Biochemist: An arginine sits on an exposed strand of the target, a diguanylate cyclase from Acidobacteriota, with a hydrophobic patch nearby. Our starting point is an 89-residue minibinder.

Target sequence: MAARFMSHAQRLQKPLTFMLVDVDRFREVNTRFGHLAGDVVSAEIASLLKRAMRGSDAVIRYGGDEFLVILADASQADAKIVVDRAQGCLRDWNQGGHLKGFEVSLSIGVAEWTKGVTLDEVLDAADREMYASKRAAKLVSREGQPGIRARVKAASTTAPY

Starting binder: MSLSERLFAAIRAFFSNVFERYGDDSDDDDDDDDDDFFFDIDYGDRSDTFRVSGSSDSDDDDDAERLVDRIKREFRRFLNEFLRAIQRQ

Computed backbone of the complex, before any changes:
């Protein structure tokens, strides 16, 4: 009886999950296709994320290429489903041929906020996952931008701590 | 009010305060500064945009980047304090 009451109380503390999203090579989109193309890409990413989410979830866009997504009543496993949906939508958008010779990709990190964990710890975990995603994408693309992308990533993802 | 409703109301208040401190009261949306520093907050049917500029006396991009980084740090600190307060309830 007591264990069920404690478990019930824990379920009333609904989970909250954070996603950090970064548009890969966004500066290159602007350079190769122009500023208006960058705006279109940024708006499309915002739209894809919103379509993958529920109405109780939120997207906070920082300028053109960075997003913080807050998923209410969602575990980390639920967030991975949202990521898969968004990536599927992006894959479909890329197949539409909107940017000649360029496919847009995202670096995404996800972390669940749980009881006893600070927001700083959660966002650090999401940032580490996003950075690992960006490194994996860089190795596949063979993008050789030593220093510049790392500096931008550090300023955009870790400095707010 | 639900946790998500309380959180997003607080976030909206935070960015309204940021706009009061650092906001550019530009009425002209035709300029090339659309990829300048703005924050969009989408929740439910509501979408709010808060625009800030690196309005220093110089045309140095470093001042604008420093402002954005400061706002991001303030926002993370704000969220951390808000969620800590929720945990204490």
């Amino acid at each position: 009886m007591a264990a069920r009451f404690m478990s019930h109380a824990q379920r009333l503390q609904k989970p909250l999950t954070f996603m950090l999203v970064d548009v890969d090579r966004f500066r290159e989109v602007n350079t190769r296709f122009g500023h208006l193309a960058g705006d279109v890409v940024s708006a499309e990413i915002a739209s894809l994320l919103k379509r993958a989410m529920r109405g109780s979830d939120a997207v906070i866009r920082y300028g053109g290429d960075e997003f913080l997504v807050i998923l209410a009543d969602a575990s980390q496993a639920d967030a991975k489903i949202v990521v898969d949906r968004a990536q599927g939508c992006l894959r479909d958008w890329n197949q539409g041929g909107h940017l000649k010779g360029f496919e847009v990709s995202l670096s995404i990190g996800v972390a669940e906020w749980t009881k006893g964990v600070t927001l700083d710890e959660v966002l650090d975990a999401a940032d580490r996952e996003m950075y690992a995603s960006k490194r994996a994408a860089k190795l596949v693309s063979r993008e050789g931008q030593p220093g510049i992308r790392a500096r931008v990533k550090a300023a955009s993802t870790t400095a707010p701590y | 009010m639900s946790l998500s409703e309380r959180l997003f109301a607080a976030i909206r208040a935070f960015f309204s305060n940021v706009f009061e401190r650092y906001g550019d009261d530009s009425d002209d949306d035709d300029d090339d500064d659309d990829d300048d520093f703005f924050f969009d907050i989408d929740y439910g049917d509501r979408s709010d945009t808060f625009r800030v500029s690196g309005s220093s006396d110089s045309d140095d991009d470093d001042d604008a980047e420093r402002l954005v980084d400061r706002i991001k740090r303030e926002f993370r600190r704000f969220l951390n304090e808000f969620l800590r307060a929720i945990q204490r309830q």

How do they meet?

Structural biologist: The binder's first strand pairs with the target strand carrying that arginine, R61, while its two helices cover the patch. Every structure and binding verdict here is computed, with nothing measured. Each step is compared with the parent sequence, the best design so far.

Biochemist: Suppose I say that the binder substitutions D40->L, F75->M and Q87->L would impair recognition. True?

Structural biologist: True, as predicted. In the parent, D40 forms a salt bridge with target R61, F75 rests on target I60 and L68, and Q87 lies against target W113. Leucine cannot supply that salt bridge, but the variant has no reliable placement, so the cause stays open.

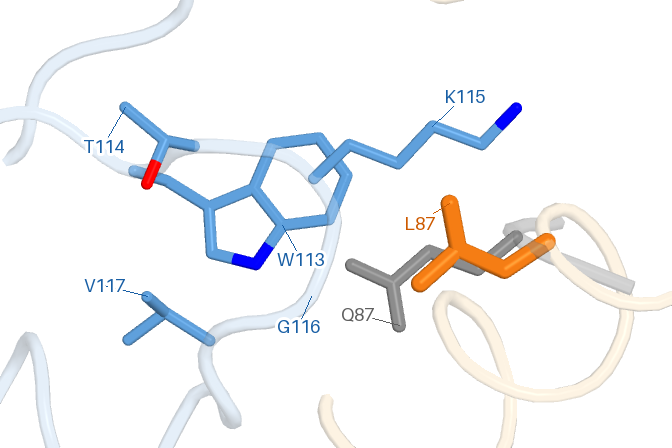
Binder Q87->L near target W113 and K115, with the old side chain gray, the new one orange and target residues blue. Dashes in these pictures mark polar contacts in a single prediction; some don't hold up in repeat predictions, and the text doesn't count them.

Biochemist: Which way do I41->L, Y43->Q and Q87->A shift affinity?

Structural biologist: Neither way; predicted affinity is about unchanged. On the binder strand, L41 covers target I60 as isoleucine does. Q43 only grazes target G55 through A58, and A87 leaves target W113 to brush K115. The tyrosine ring and the W113 contact from position 87 seem dispensable here.

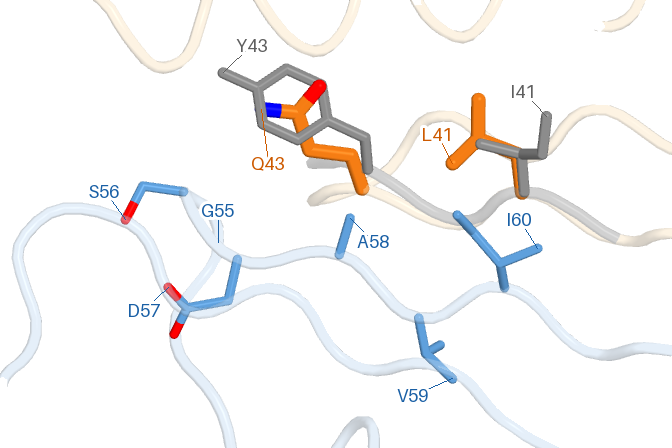
Binder Y43->Q and I41->L beside target G55 through I60.

Biochemist: Where does binding move with D35->N, K72->V and R73->M?

Structural biologist: Downward, in the prediction. On the binder's second helix, V72 still touches target Y62 but loses the lysine's salt bridge to target E66. Binder positions 35 and 73 make no lasting contact before or after, so the missing charge pair is the likeliest explanation.

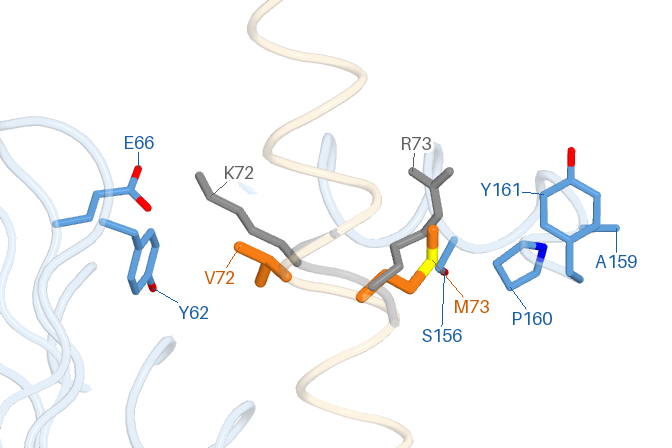
Binder K72->V and R73->M, with target Y62 and E66.

Biochemist: Is the variant with D35->E, R73->H and L83->Y a stronger binder than the parent sequence?

Structural biologist: No, it is predicted to be weaker. Of these positions, only L83 engages the target, nestling among L16, F18, W113 and L119. Tyrosine may be too bulky for that pocket, although no dependable complex emerges to show it.

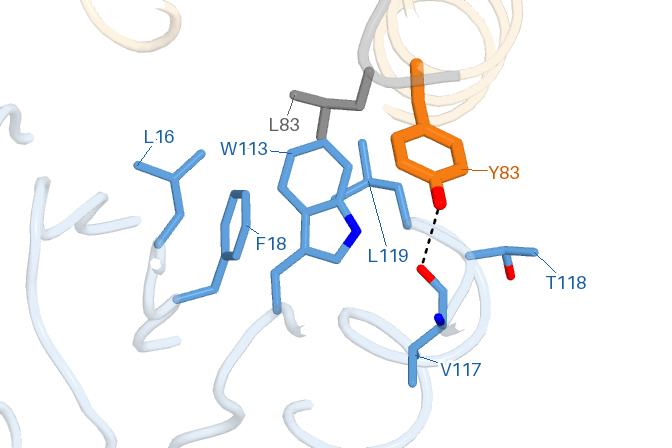
Binder L83->Y among target L16, F18, W113 and L119.

Biochemist: Would you class F38->E, K72->L and R76->L as affinity-enhancing, affinity-reducing or neutral?

Structural biologist: Affinity-reducing, as modelled. Binder E38 gains a salt bridge to target R61 but gives up phenylalanine's packing and its backbone hydrogen bond to target G63. L72 and L76 still touch target Y62 and L123, respectively, but the bridge to E66 goes. The binder shifts, bringing F37 against target G63 and letting Q87 hydrogen-bond to target V117's backbone. Those gains apparently fall short.

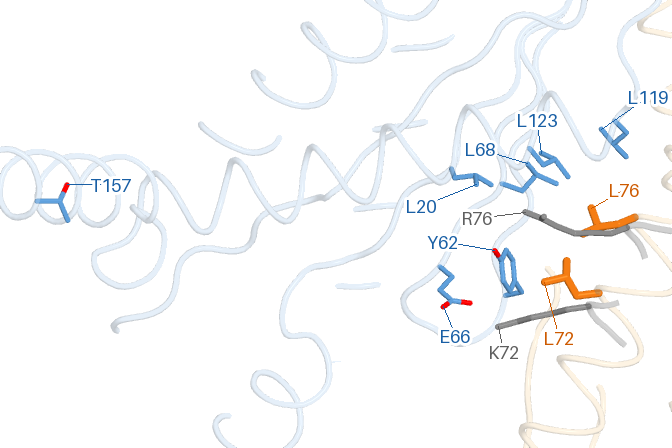
Binder R76->L and K72->L, with target Y62, E66 and L123.

Biochemist: Is it true that L7->I, G44->E and L83->I would leave binding unaffected?

Structural biologist: No, predicted binding drops. In the parent, first-helix L7 touches target L16 and I70, loop residue G44 hydrogen-bonds to the backbone of target G55, and L83 fills its pocket. Isoleucine branches closer to the backbone than leucine, and glutamate is less flexible there than glycine. Either could matter, but the variant's position is too uncertain to tell.

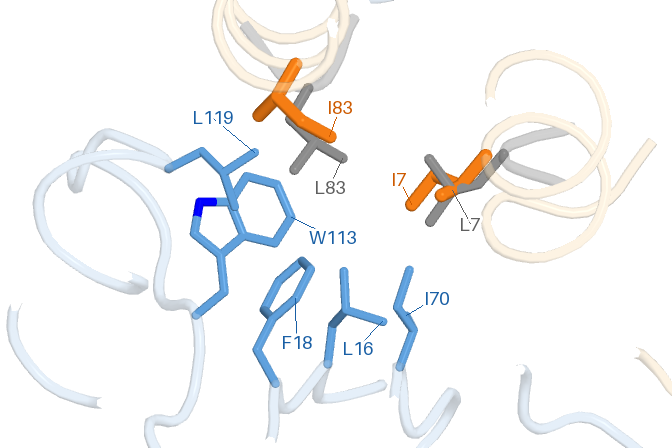
Binder L83->I and L7->I near target L16, F18, I70 and W113.

Biochemist: Next claim: D33->E, D40->E and N80->S would impair recognition. True?

Structural biologist: Not true; predicted recognition stays about steady. Binder E40 preserves both the backbone hydrogen bond and the salt bridge with target R61. S80 remains against target L119 without asparagine's hydrogen bond to its backbone, a loss that seems affordable. Binder loop position 33 has no steady partner either way.

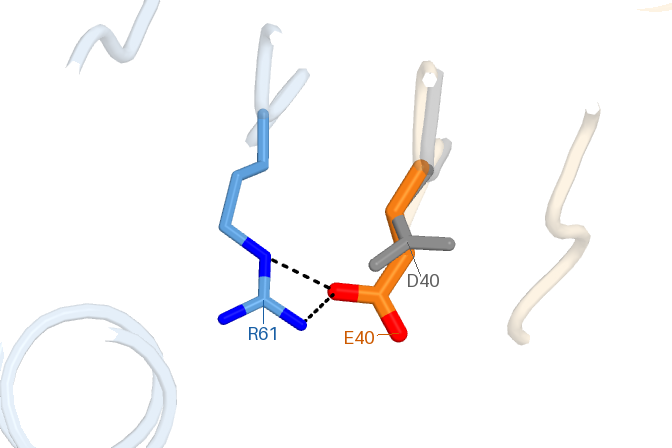
Binder D40->E opposite target R61.

Biochemist: Predict the direction of affinity with D32->E, D40->P and L83->E.

Structural biologist: Downward; affinity likely drops. No trustworthy pose results, so I can offer only chemistry. Proline at binder position 40 lacks both the charge and the backbone NH for pairing with target R61, while E83 would put a charge in a hydrophobic pocket. Binder D32 has no steady contact to lose.

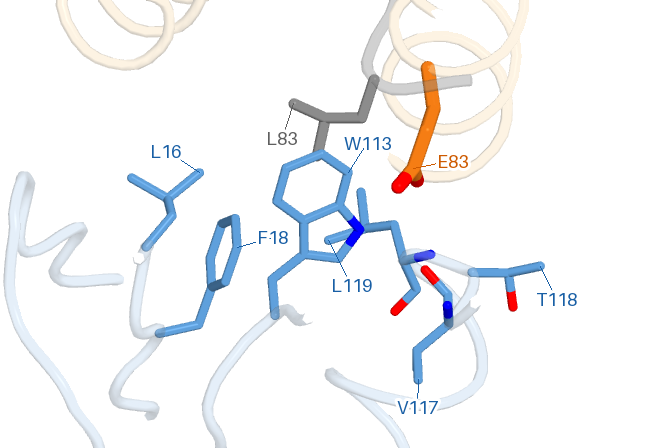
Binder L83->E, laid onto the parent's pose, among target L16, F18, W113 and L119.

Biochemist: Which direction does binding take with F39->Y, K72->L and R73->Y?

Structural biologist: Sharply downward, by prediction. The parent's F39 and K72 both lean on target Y62, while R73 has no stable partner. This step adds a hydroxyl beside that contact and removes the charge facing target E66. Without a credible complex, I cannot divide the blame.

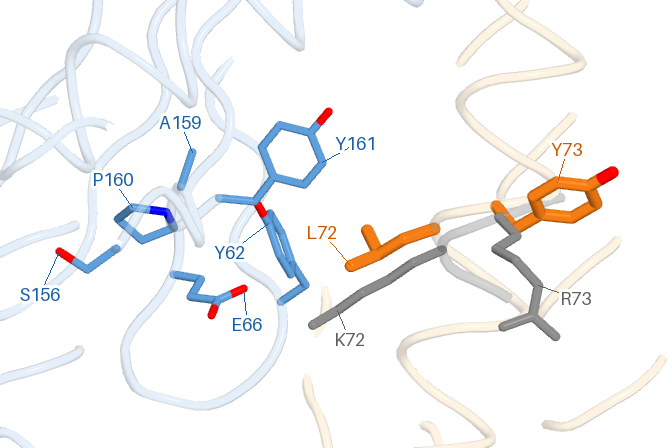
Binder K72->L and R73->Y, with target Y62 and E66.

Biochemist: Do F38->T, D62->E and V68->K make a stronger binder than the parent sequence?

Structural biologist: Yes, a stronger one is predicted, and it becomes the parent sequence. Binder T38 sheds the ring's packing against target R61 and G63 yet keeps the backbone bond to G63, which glutamate loses. Threonine suits strands, which may help. Binder K68 now brushes target Y62, binder E62 makes no steady contact, and the pose shifts, so no single substitution earns the credit.

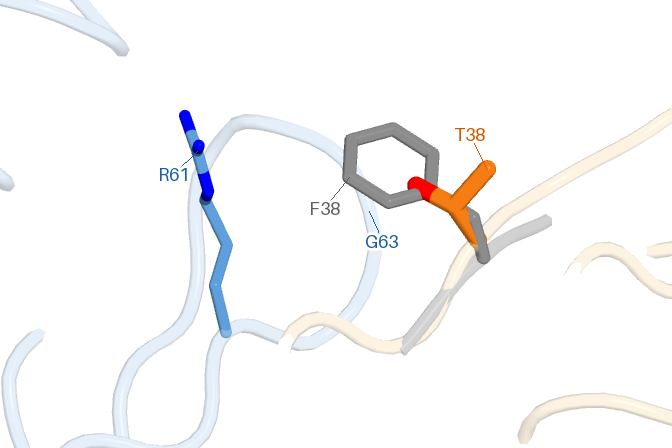
Binder F38->T beside target R61 and G63.

Biochemist: How would you classify S4->H, D40->E and D42->E?

Structural biologist: Affinity-reducing, in the model. In the new parent, binder S4 hydrogen-bonds to the backbone of target S56; histidine trades that for contact with target A72. Binder E40 and E42 retain salt bridges to target R61 and K50, respectively, though E40 loses its packing on R61. Since E40 is tolerated earlier, the other substitutions or the changed pose may be responsible.

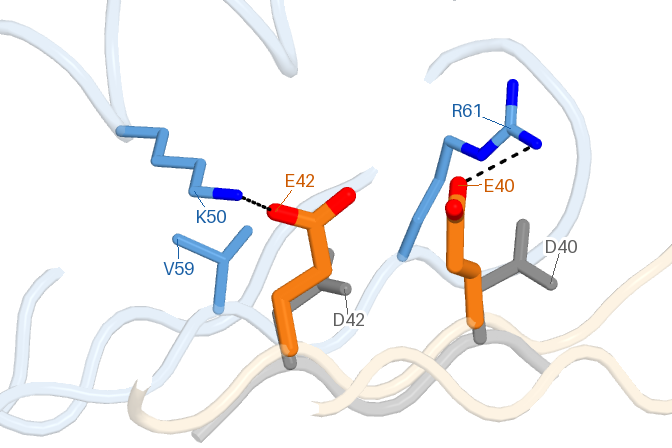
Binder D42->E and D40->E facing target K50, V59 and R61.

Biochemist: Would F15->Y, D42->E and Q87->I leave binding unaffected?

Structural biologist: No, predicted binding falls steeply. On the binder's first helix, Y15 keeps contact with target I60 and adds a hydrogen bond to target Y62. E42 and I87 keep their partners. Binder K68 gains a salt bridge to target E66 and L79 reaches target F18, while Y43 leaves target A58. These contacts don't explain so large a drop.

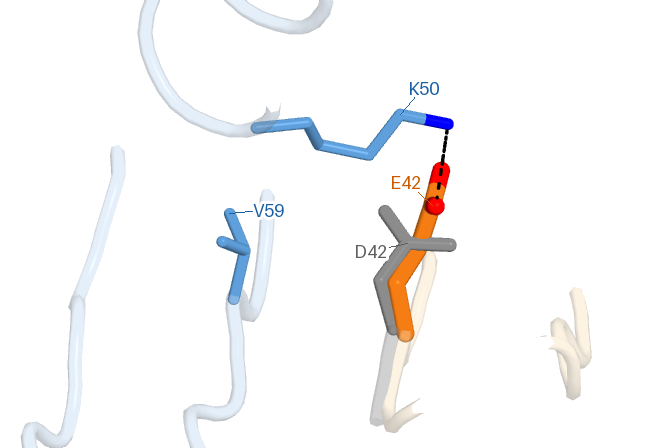
Binder D42->E beside target K50 and V59.

Biochemist: Another statement: F39->W, R76->Y and L79->Y would impair recognition. True?

Structural biologist: True, and severely, the prediction says. The parent's R76 forms salt bridges with target D120 and D124 and lies against L123, while its L79 meets target L119 and its F39 meets target Y62. Larger rings could crowd these surfaces, and tyrosine cannot replace arginine's charge. That is inference, since the variant finds no convincing placement.

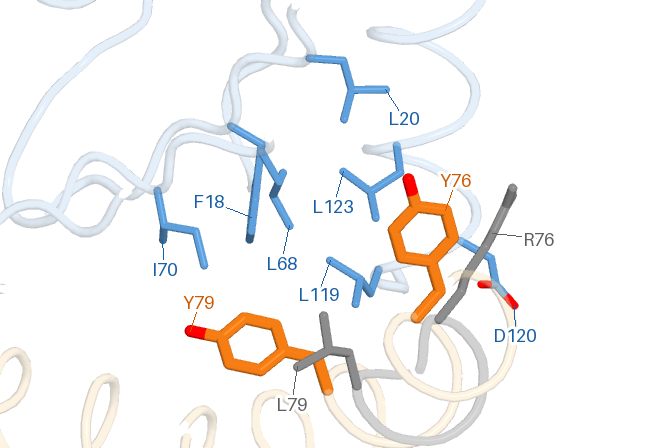
Binder R76->Y and L79->Y near target L119, D120 and L123.

Biochemist: Which way does affinity shift with D40->Y, Y43->H and N80->Y?

Structural biologist: Downward; it likely drops a long way. Binder Y40 holds the backbone bond to target R61 but loses the salt bridge. Y80 rests on target T118 and L119, forfeiting hydrogen bonds to L119 and D120. H43 keeps tyrosine's contacts, while binder F8 gains packing and L7 leaves target I70. Extra aromatic contact seems a poor exchange for those polar links.

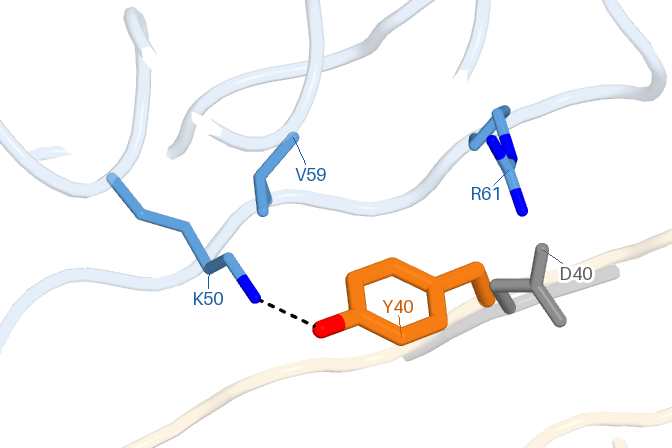
Binder D40->Y near target K50, V59 and R61.

Biochemist: And where does binding go with D42->S, Y43->Q and G54->A?

Structural biologist: Upward, as predicted, and these substitutions are carried forward. Binder S42 gives up its contact and salt bridge with target K50 but keeps the backbone bond to target V59. Q43 leaves target A58 and hydrogen-bonds to the backbone of target S56. Binder A54 has no steady contact. The new bond may help, though Q43 also appears in an earlier neutral step and is never tested alone.

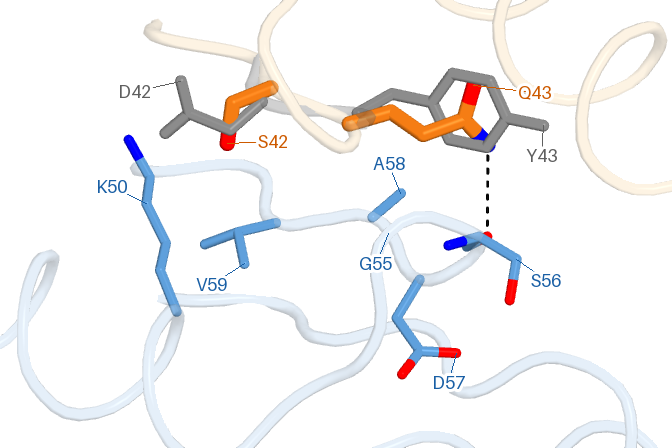
Binder D42->S and Y43->Q beside target K50, S56 and V59.

Biochemist: Which design comes out best overall?

Structural biologist: That last one, combining F38->T, D62->E and V68->K with D42->S, Y43->Q and G54->A. Its predicted binding is far better than the start's, and its interface is modelled with confidence.

Final binder: MSLSERLFAAIRAFFSNVFERYGDDSDDDDDDDDDDFTFDISQGDRSDTFRVSASSDSDDDEDAERLKDRIKREFRRFLNEFLRAIQRQ

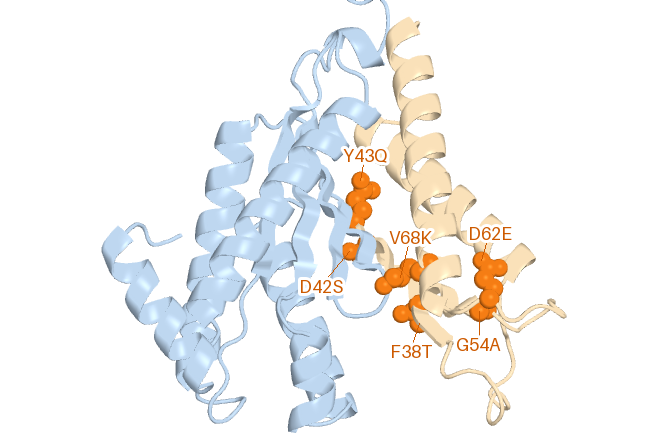
The final complex, with the target pale blue, the binder pale orange and side chains that differ from the start as orange spheres.

Biochemist: So what does this target want from a binder?

Structural biologist: The predictions favor a strand whose backbone pairs with target G63, R61 and V59 through binder positions 38, 40 and 42, followed by G44 meeting target G55. Position 40 suits an acid facing R61. Small polar residues serve at 38 and 42, so the salt bridge to target K50 looks optional. Binder S4 and Q43 offer hydrogen bonds to target S56's backbone.

They also favor hydrophobic side chains of the existing sizes: binder I11, F15, I41 and F75 around target I60, F39 against target Y62, L7 against target I70, and L79 and L83 by target L119, with L83 reaching W113. The second helix should present positive charges, K72 toward target E66 and R76 toward target D120 and D124.

The predictions disfavor removing the charge at binder position 40, 72 or 76, replacing L83, or enlarging F39 or L79, though each warning rests on substitutions made in groups.